Side-chain changes in a minibinder against small nuclear ribonucleoprotein G

An exposed β-strand edge poses a mixed chemical problem: its backbone needs hydrogen-bond partners, while the side chains around it can be greasy, polar or charged. At this site on small nuclear ribonucleoprotein G, from Boreoeutheria, methionine, valine and isoleucine lay among arginines and aspartates, and a binder had to accommodate them together.

Target sequence: MSKAHPPELKKFMDKKLSLKLNGGRHVQGILRGFDPFMNLVIDECVEMANSGQQNNIGMVVIRGNSIIMLEALERV

Starting minibinder, 81 residues: PGVTLRVYLSENDDGVPVVTAELDWEGDHLVIPFEPRSVREGIREMIRMLRSILSSREGPLQPRVRRVLEKALELLEEEMQ

Computed backbone of the complex, before any changes:
């Protein structure tokens, strides 16, 4: 329930997302793909380090079970 | 070089082991981090995730994204043989 269901993820395709991950990590990027288990492909991914630095990562595959919170940064 | 796949073990900021696969291919850079009990377990789970995403009907992939994921899957499957 803390995560969007696959039909809701469809609305977020190609939208910039903010993701809170396990271990207090925070990333932002563009949703390019997903599966029924909420595994995600995030493009143009940037990690927001605790130091305030932003680390450009590129394309990342994120496990669904690592996602604590998902929020769209653009209107869907 | 035409394609580079690197799989390596590291630690995150909390000291937890992380297995990471990095693919550089045709100008794209893909990173797959995973917190497994072993490198082989990590690769196995990466393969499962990639297959699931590639077969998903709900989120059609851009051709560029599909090609990068398929290349990663191909190379990871070769590592497990």
């Amino acid at each position: 329930m803390s995560k969007a269901h696959p039909p809701e993820l469809k609305k977020f395709m190609d939208k910039k997302l903010s993701l809170k991950l396990n271990g207090g990590r925070h990333v932002q990027g563009i949703l390019r793909g997903f599966d029924p288990f909420m595994n995600l492909v995030i493009d143009e991914c940037v990690e927001m380090a605790n130091s305030g630095q932003q680390n450009n990562i590129g394309m990342v595959v994120i496990r669904g079970n690592s996602i604590i919170m998902l929020e769209a940064l653009e209107r869907v | 070089p035409g394609v580079t796949l690197r799989v390596y073990l590291s630690e995150n900021d909390d000291g937890v082991p992380v297995v990471t696969a990095e693919l550089d291919w045709e100008g794209d850079h893909l990173v797959i981090p995973f917190e497994p009990r072993s490198v082989r377990e990590g690769i196995r789970e990466m393969i499962r995730m990639l297959r699931s995403i590639l077969s998903s009907r709900e989120g059609p992939l851009q051709p560029r994204v599909r090609r990068v994921l398929e290349k990663a899957l191909e190379l990871l499957e070769e590592e497990m043989q």

In the starting model, the binder's third strand paired with the backbone of target Met59 and Val61, while two helices and the loop between them covered the neighbouring surface. All structures and effects described here came from computation, with designs compared by interface score, and none was measured in an experiment. Each candidate carried a single change to the running best, which at first was the starting design.

Changing binder Asp13 to Arg left the score about level. Neither side chain made a lasting contact with the target from this loop, which probably explains why reversing the charge mattered so little. The starting design remained the running best.

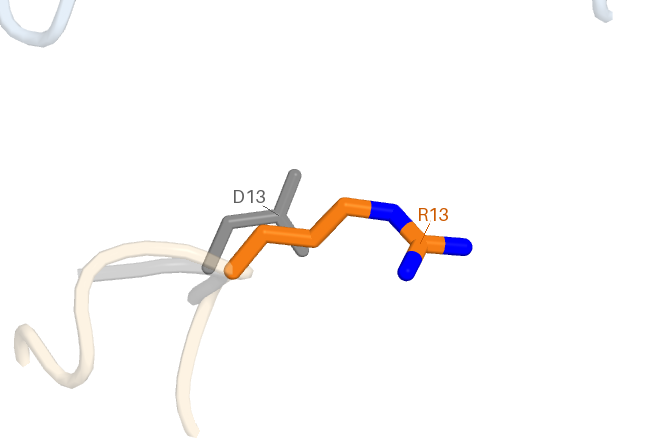
Binder Asp13 to Arg, with the old side chain in gray and the new in orange; target residues, blue in close-ups, are too distant to be drawn here. The close-ups each come from a single predicted structure, whose polar contacts are dashed; some don't hold up in repeat predictions, and the text doesn't count them.

Binder Gln62 to Ser produced no predicted gain or loss and was not kept. The glutamine, in the loop between the helices, had rested against target Arg32, whereas the shorter serine held no regular contact. That touch on the arginine therefore seemed dispensable.

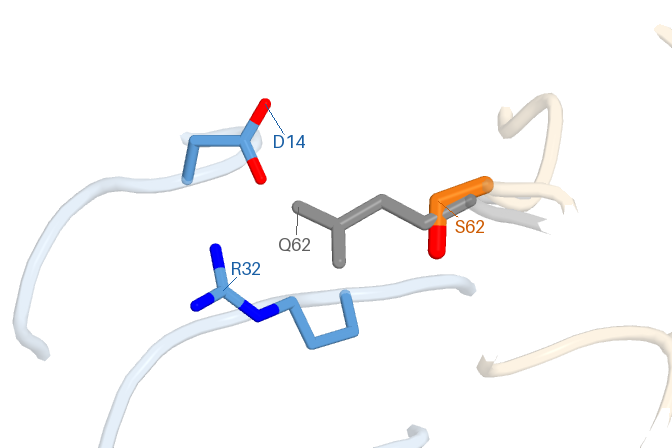
Binder Gln62 to Ser, shown with target Asp14 and Arg32.

The candidate with binder Ile32 changed to Met was superior by the score and became the running best. Both residues lay against target Val61 from the third strand, but with methionine present, binder Leu30 also reached target Val60. Methionine is hydrophobic like isoleucine but unbranched and more flexible, so it may have let the paired strands settle together more closely.

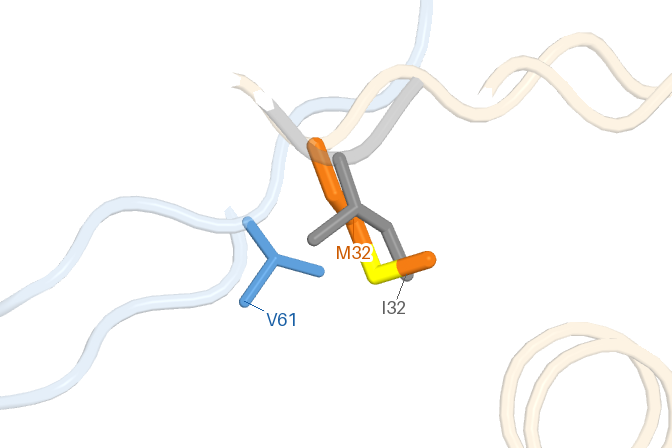
Binder Ile32 to Met beside target Val61.

Binder Asp13 to Arg, now made alongside Met32, scored about the same as the running best and was set aside. In these models the aspartate grazed target Arg25 and the arginine grazed target Asn50. Such fleeting encounters were apparently too slight for either charge to matter.

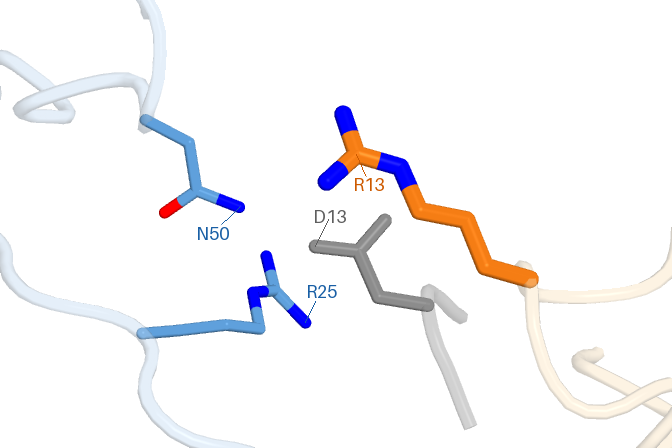
Binder Asp13 to Arg, with target Arg25 and Asn50.

Lengthening binder Asp14 to Glu, in the same loop, was neutral by the score. The aspartate had only brushed target Gly23, while glutamate settled against it, and binder Gln62 gained a hydrogen bond to the target's own Asp14. The added contacts brought no evident benefit, and the change was dropped.

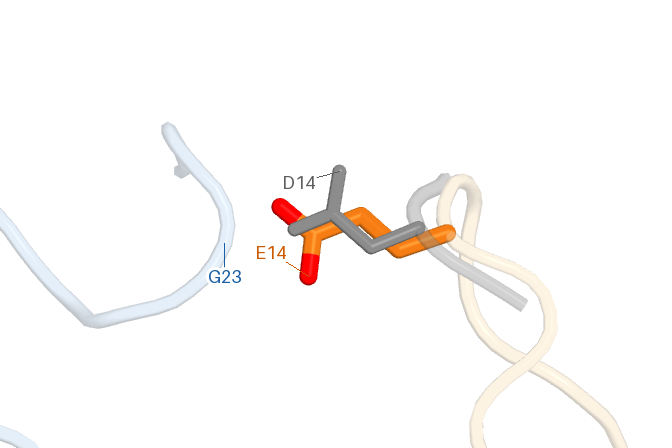
Binder Asp14 to Glu near target Gly23.

Changing binder Pro36 to Glu gave a large predicted gain. Proline, in the loop just after the third strand, had no persistent partner on the target, but glutamate formed a salt bridge with target Arg63. Placing a carboxylate against that positive side chain was the likely source of the gain, although release from proline's backbone constraint may also have helped. The running best now carried Met32 and Glu36.

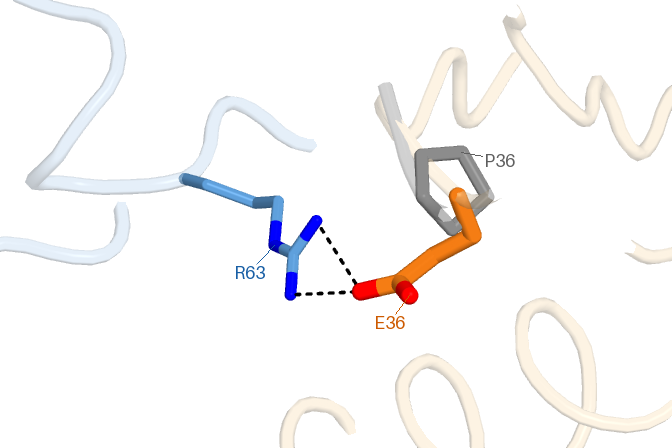
Binder Pro36 to Glu, shown with target Arg63.

Binder Phe34 to Val brought a predicted gain and joined Met32 and Glu36 in the running best. The phenylalanine, on the third strand, had touched target Val61 and Arg63, and valine kept only the Arg63 contact. Elsewhere, however, binder Asn12 came to rest on target Gly23, binder Glu35 lay against target Asn22 and hydrogen-bonded to it, and binder Arg64 no longer sat close to the like-charged target Arg32. Removing the bulky ring may have allowed a better fit across the wider interface.

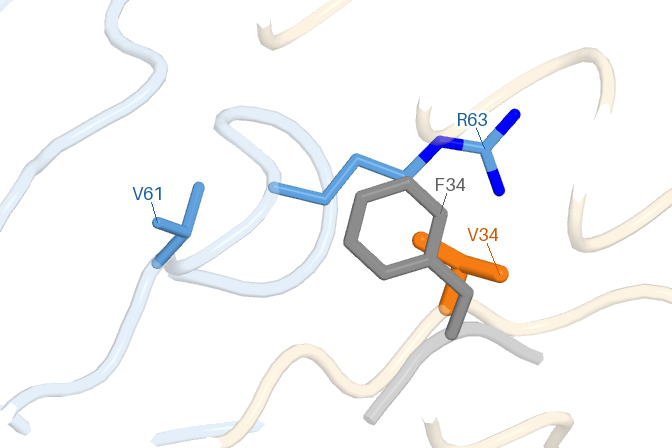
Binder Phe34 to Val, with target Val61 and Arg63.

With binder His29 changed to Phe, the candidate was about even with the running best and did not replace it. Both residues joined the third strand to target Met59 by hydrogen bonding between backbones. That interaction does not use the side chain, which plausibly made the nonpolar ring acceptable.

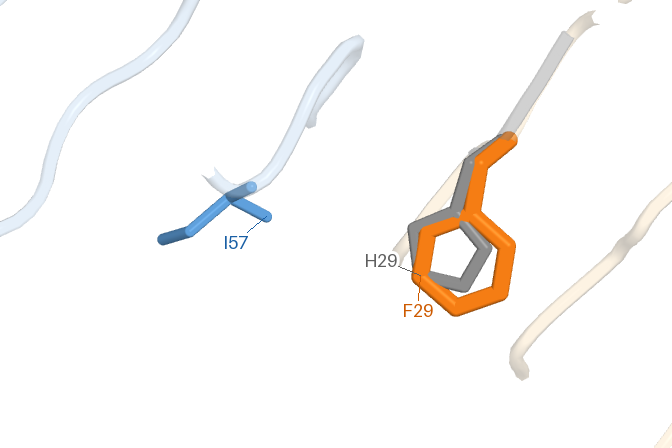
Binder His29 to Phe beside target Ile57.

Binder His29 to Tyr made no appreciable difference to the score. The backbone link to target Met59 persisted, and binder Glu58 picked up a contact with target Lys10. Neither that contact nor the tyrosine hydroxyl appeared to add much, so histidine stayed.

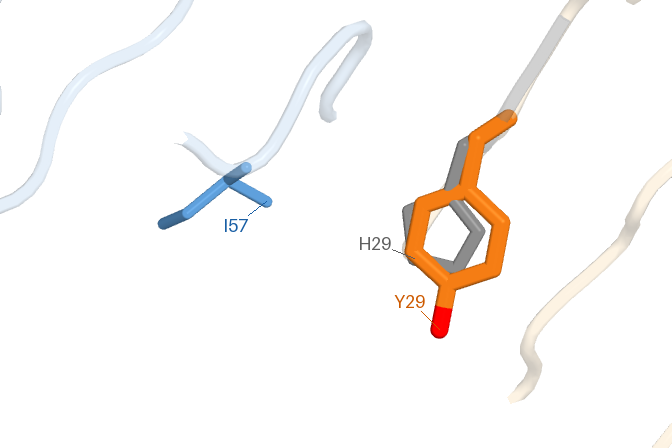
Binder His29 to Tyr beside target Ile57.

Changing binder Leu30 to His yielded neither a predicted gain nor a loss, and leucine was retained. From the third strand, leucine had covered target Met59 and Val60, while the more polar histidine met only Met59. Binder Arg64 also returned to the vicinity of target Arg32. Both shifts looked unfavorable, so the contacts did not explain the level result.

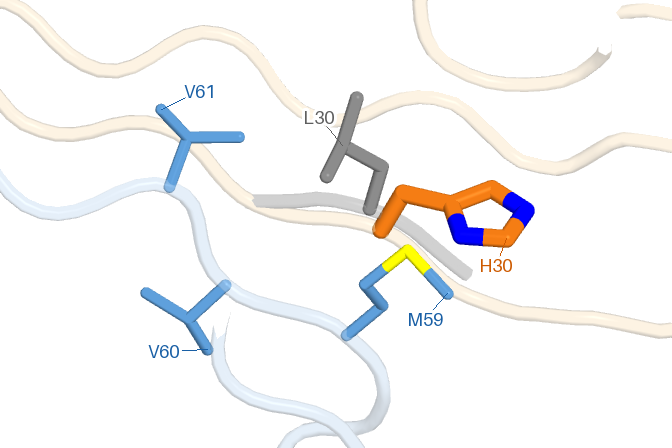
Binder Leu30 to His, with target Met59, Val60 and Val61.

The candidate changing binder Met49 to Glu was inferior by the score and was discarded. Methionine, on the first helix, had lain against target Asn39 and Arg63. Glutamate still touched Arg63 and formed a salt bridge with it, but lost Asn39. The contacts of binder Asn12 with target Gly23 and binder Glu35 with target Asn22 also disappeared, and binder Arg64 approached target Arg32 again. With binder Glu36 already paired to Arg63, another carboxylate probably offered too little to repay the loss of methionine's nonpolar bulk.

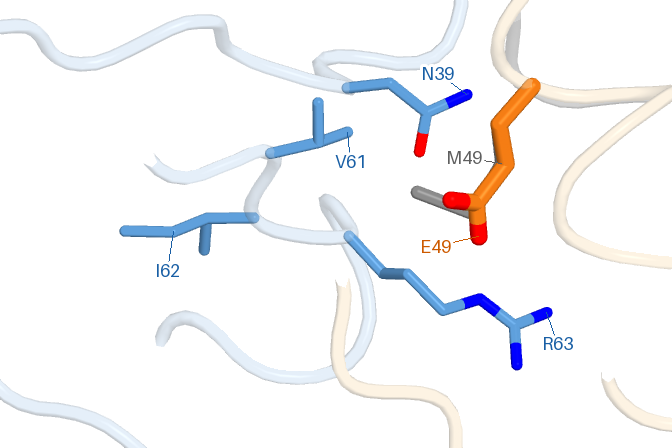
Binder Met49 to Glu among target Asn39, Val61, Ile62 and Arg63.

Binder Gln62 to Lys came out about level with the running best and was not adopted. Where glutamine had leaned on target Arg32, lysine formed a salt bridge with target Asp14 but also brought its positive charge near that arginine. The attraction and repulsion may have roughly cancelled, or this loop position may simply have counted for little.

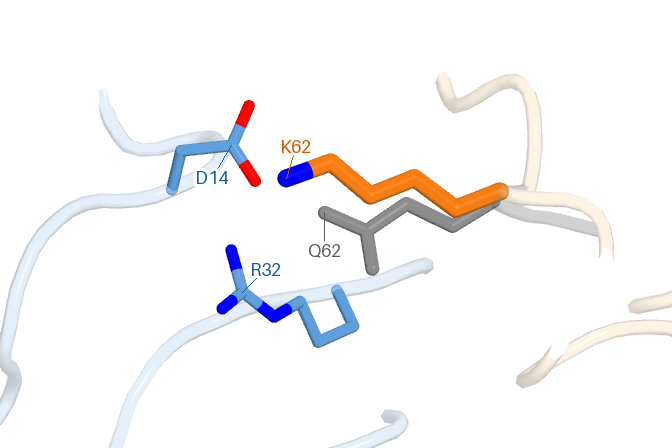
Binder Gln62 to Lys, with target Asp14 and Arg32.

Binder Gln62 to Ser, this time in the design carrying Met32, Val34 and Glu36, left the score essentially unchanged. Serine again gave up the contact with target Arg32 and found no replacement. Glutamine stayed, though the agreement between the two backgrounds suggested that it contributed little.

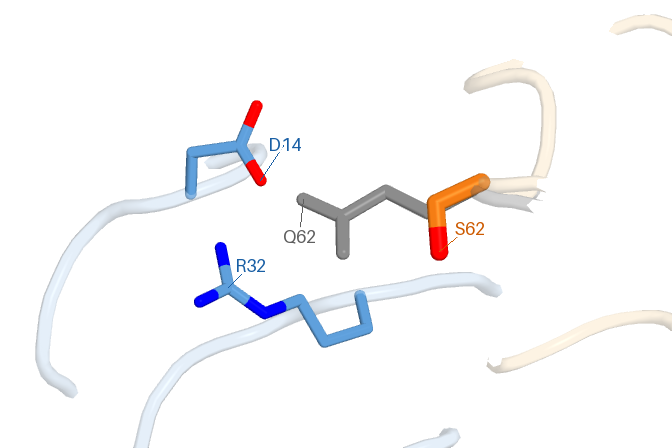
Binder Gln62 to Ser near target Asp14 and Arg32.

Changing binder Val31 to Leu had a neutral predicted effect, and the running best stood. Leucine preserved both the side-chain contact with target Ile57 and the backbone hydrogen bonds to target Met59 and Val61, while binder His29 gained a hydrogen bond to the backbone of target Ile57. This central strand position seemed to have room for a slightly larger aliphatic group without rewarding it.

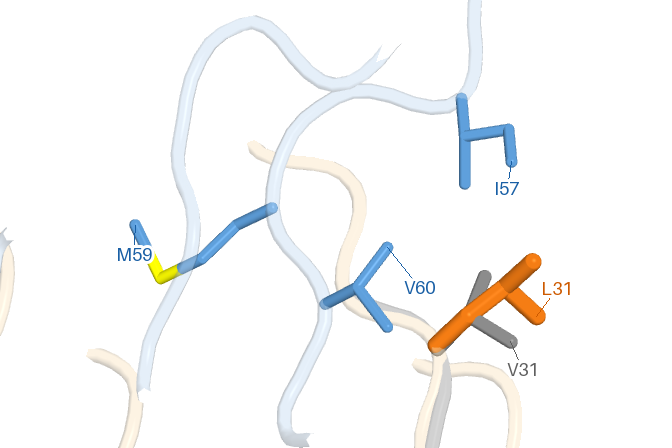
Binder Val31 to Leu, with target Ile57, Met59 and Val60.

The candidate with binder His29 changed to Asn was neither superior nor inferior by the score, and it was not carried forward. Histidine had paired with target Met59 through its main chain, and asparagine hydrogen-bonded to the backbone of both target Ile57 and Met59. Together with the aromatic variants, this suggested that side-chain identity mattered little here.

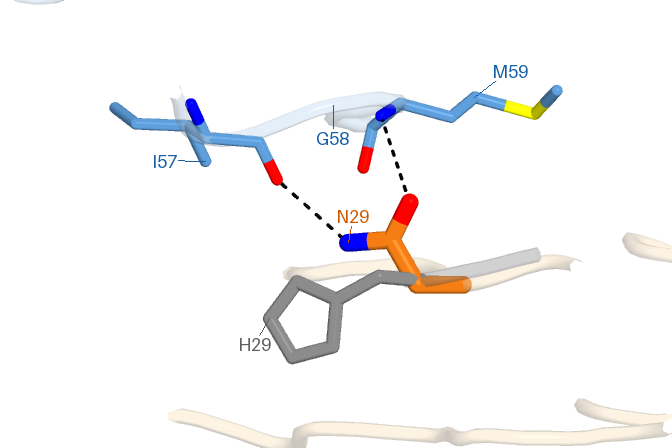
Binder His29 to Asn alongside target Ile57, Gly58 and Met59.

Binder Glu45 to Gln scored on a par with the running best, which kept its glutamate. On the first helix, glutamate had rested against target Arg63 and formed a salt bridge with it. Glutamine stayed against the arginine and made a hydrogen bond instead. A neutral polar partner apparently sufficed, perhaps because binder Glu36 still supplied a negative charge.

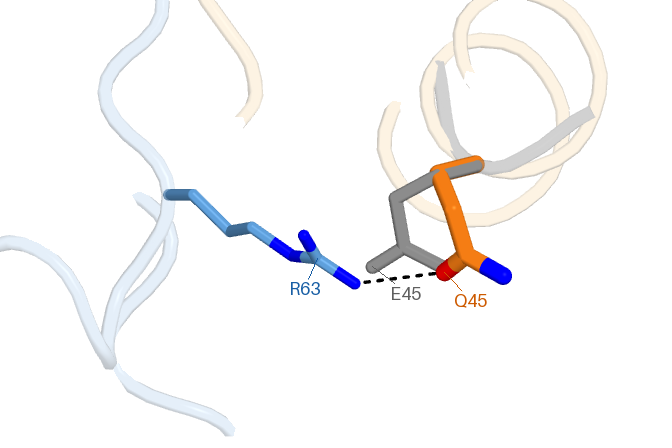
Binder Glu45 to Gln beside target Arg63.

The best design overall combined Ile32 to Met, Phe34 to Val and Pro36 to Glu. It was far superior to the start by the score, and its interface was predicted with confidence.

Final sequence: PGVTLRVYLSENDDGVPVVTAELDWEGDHLVMPVEERSVREGIREMIRMLRSILSSREGPLQPRVRRVLEKALELLEEEMQ

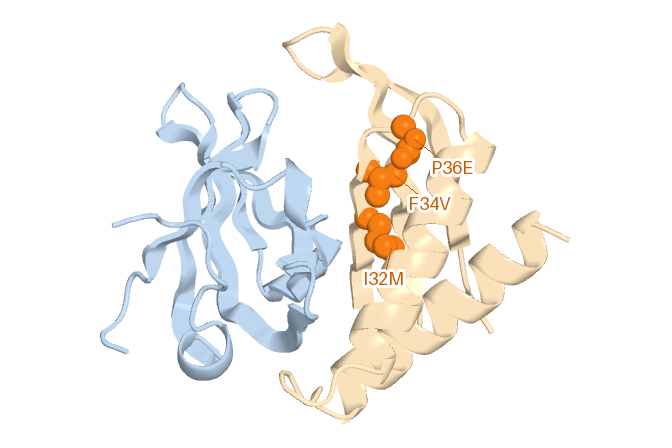
The whole final complex, with the target in pale blue, the binder in pale orange and the side chains that differ from the start as orange spheres.

The predictions favored a binder whose strand paired with target Met59 and Val61 through the backbone at positions 29 and 31, with nonpolar side chains at 30 to 32 covering target Ile57, Met59, Val60 and Val61. Flexible methionine was preferred to isoleucine at binder position 32, and compact valine to phenylalanine at 34. The strongest preference was for glutamate at binder position 36, within reach of target Arg63. Around that same arginine, methionine suited binder position 49, and either glutamate or glutamine served at 45.

The rest of the modelled interface included binder Ser52, Ile53 and Ser56 around target Asp35, binder Glu58 on target Phe34, binder Arg64 paired with target Asp43, and binder Val65 and Val68 against target Met59. These positions were never varied, so their preferences remained untested. Binder positions 13, 14, 29, 30, 31 and 62 tolerated the replacements tried without a predicted gain. The predictions argued against keeping phenylalanine at binder position 34 or proline at 36, and against trading the methionine at 49 for glutamate, even when that trade added a salt bridge.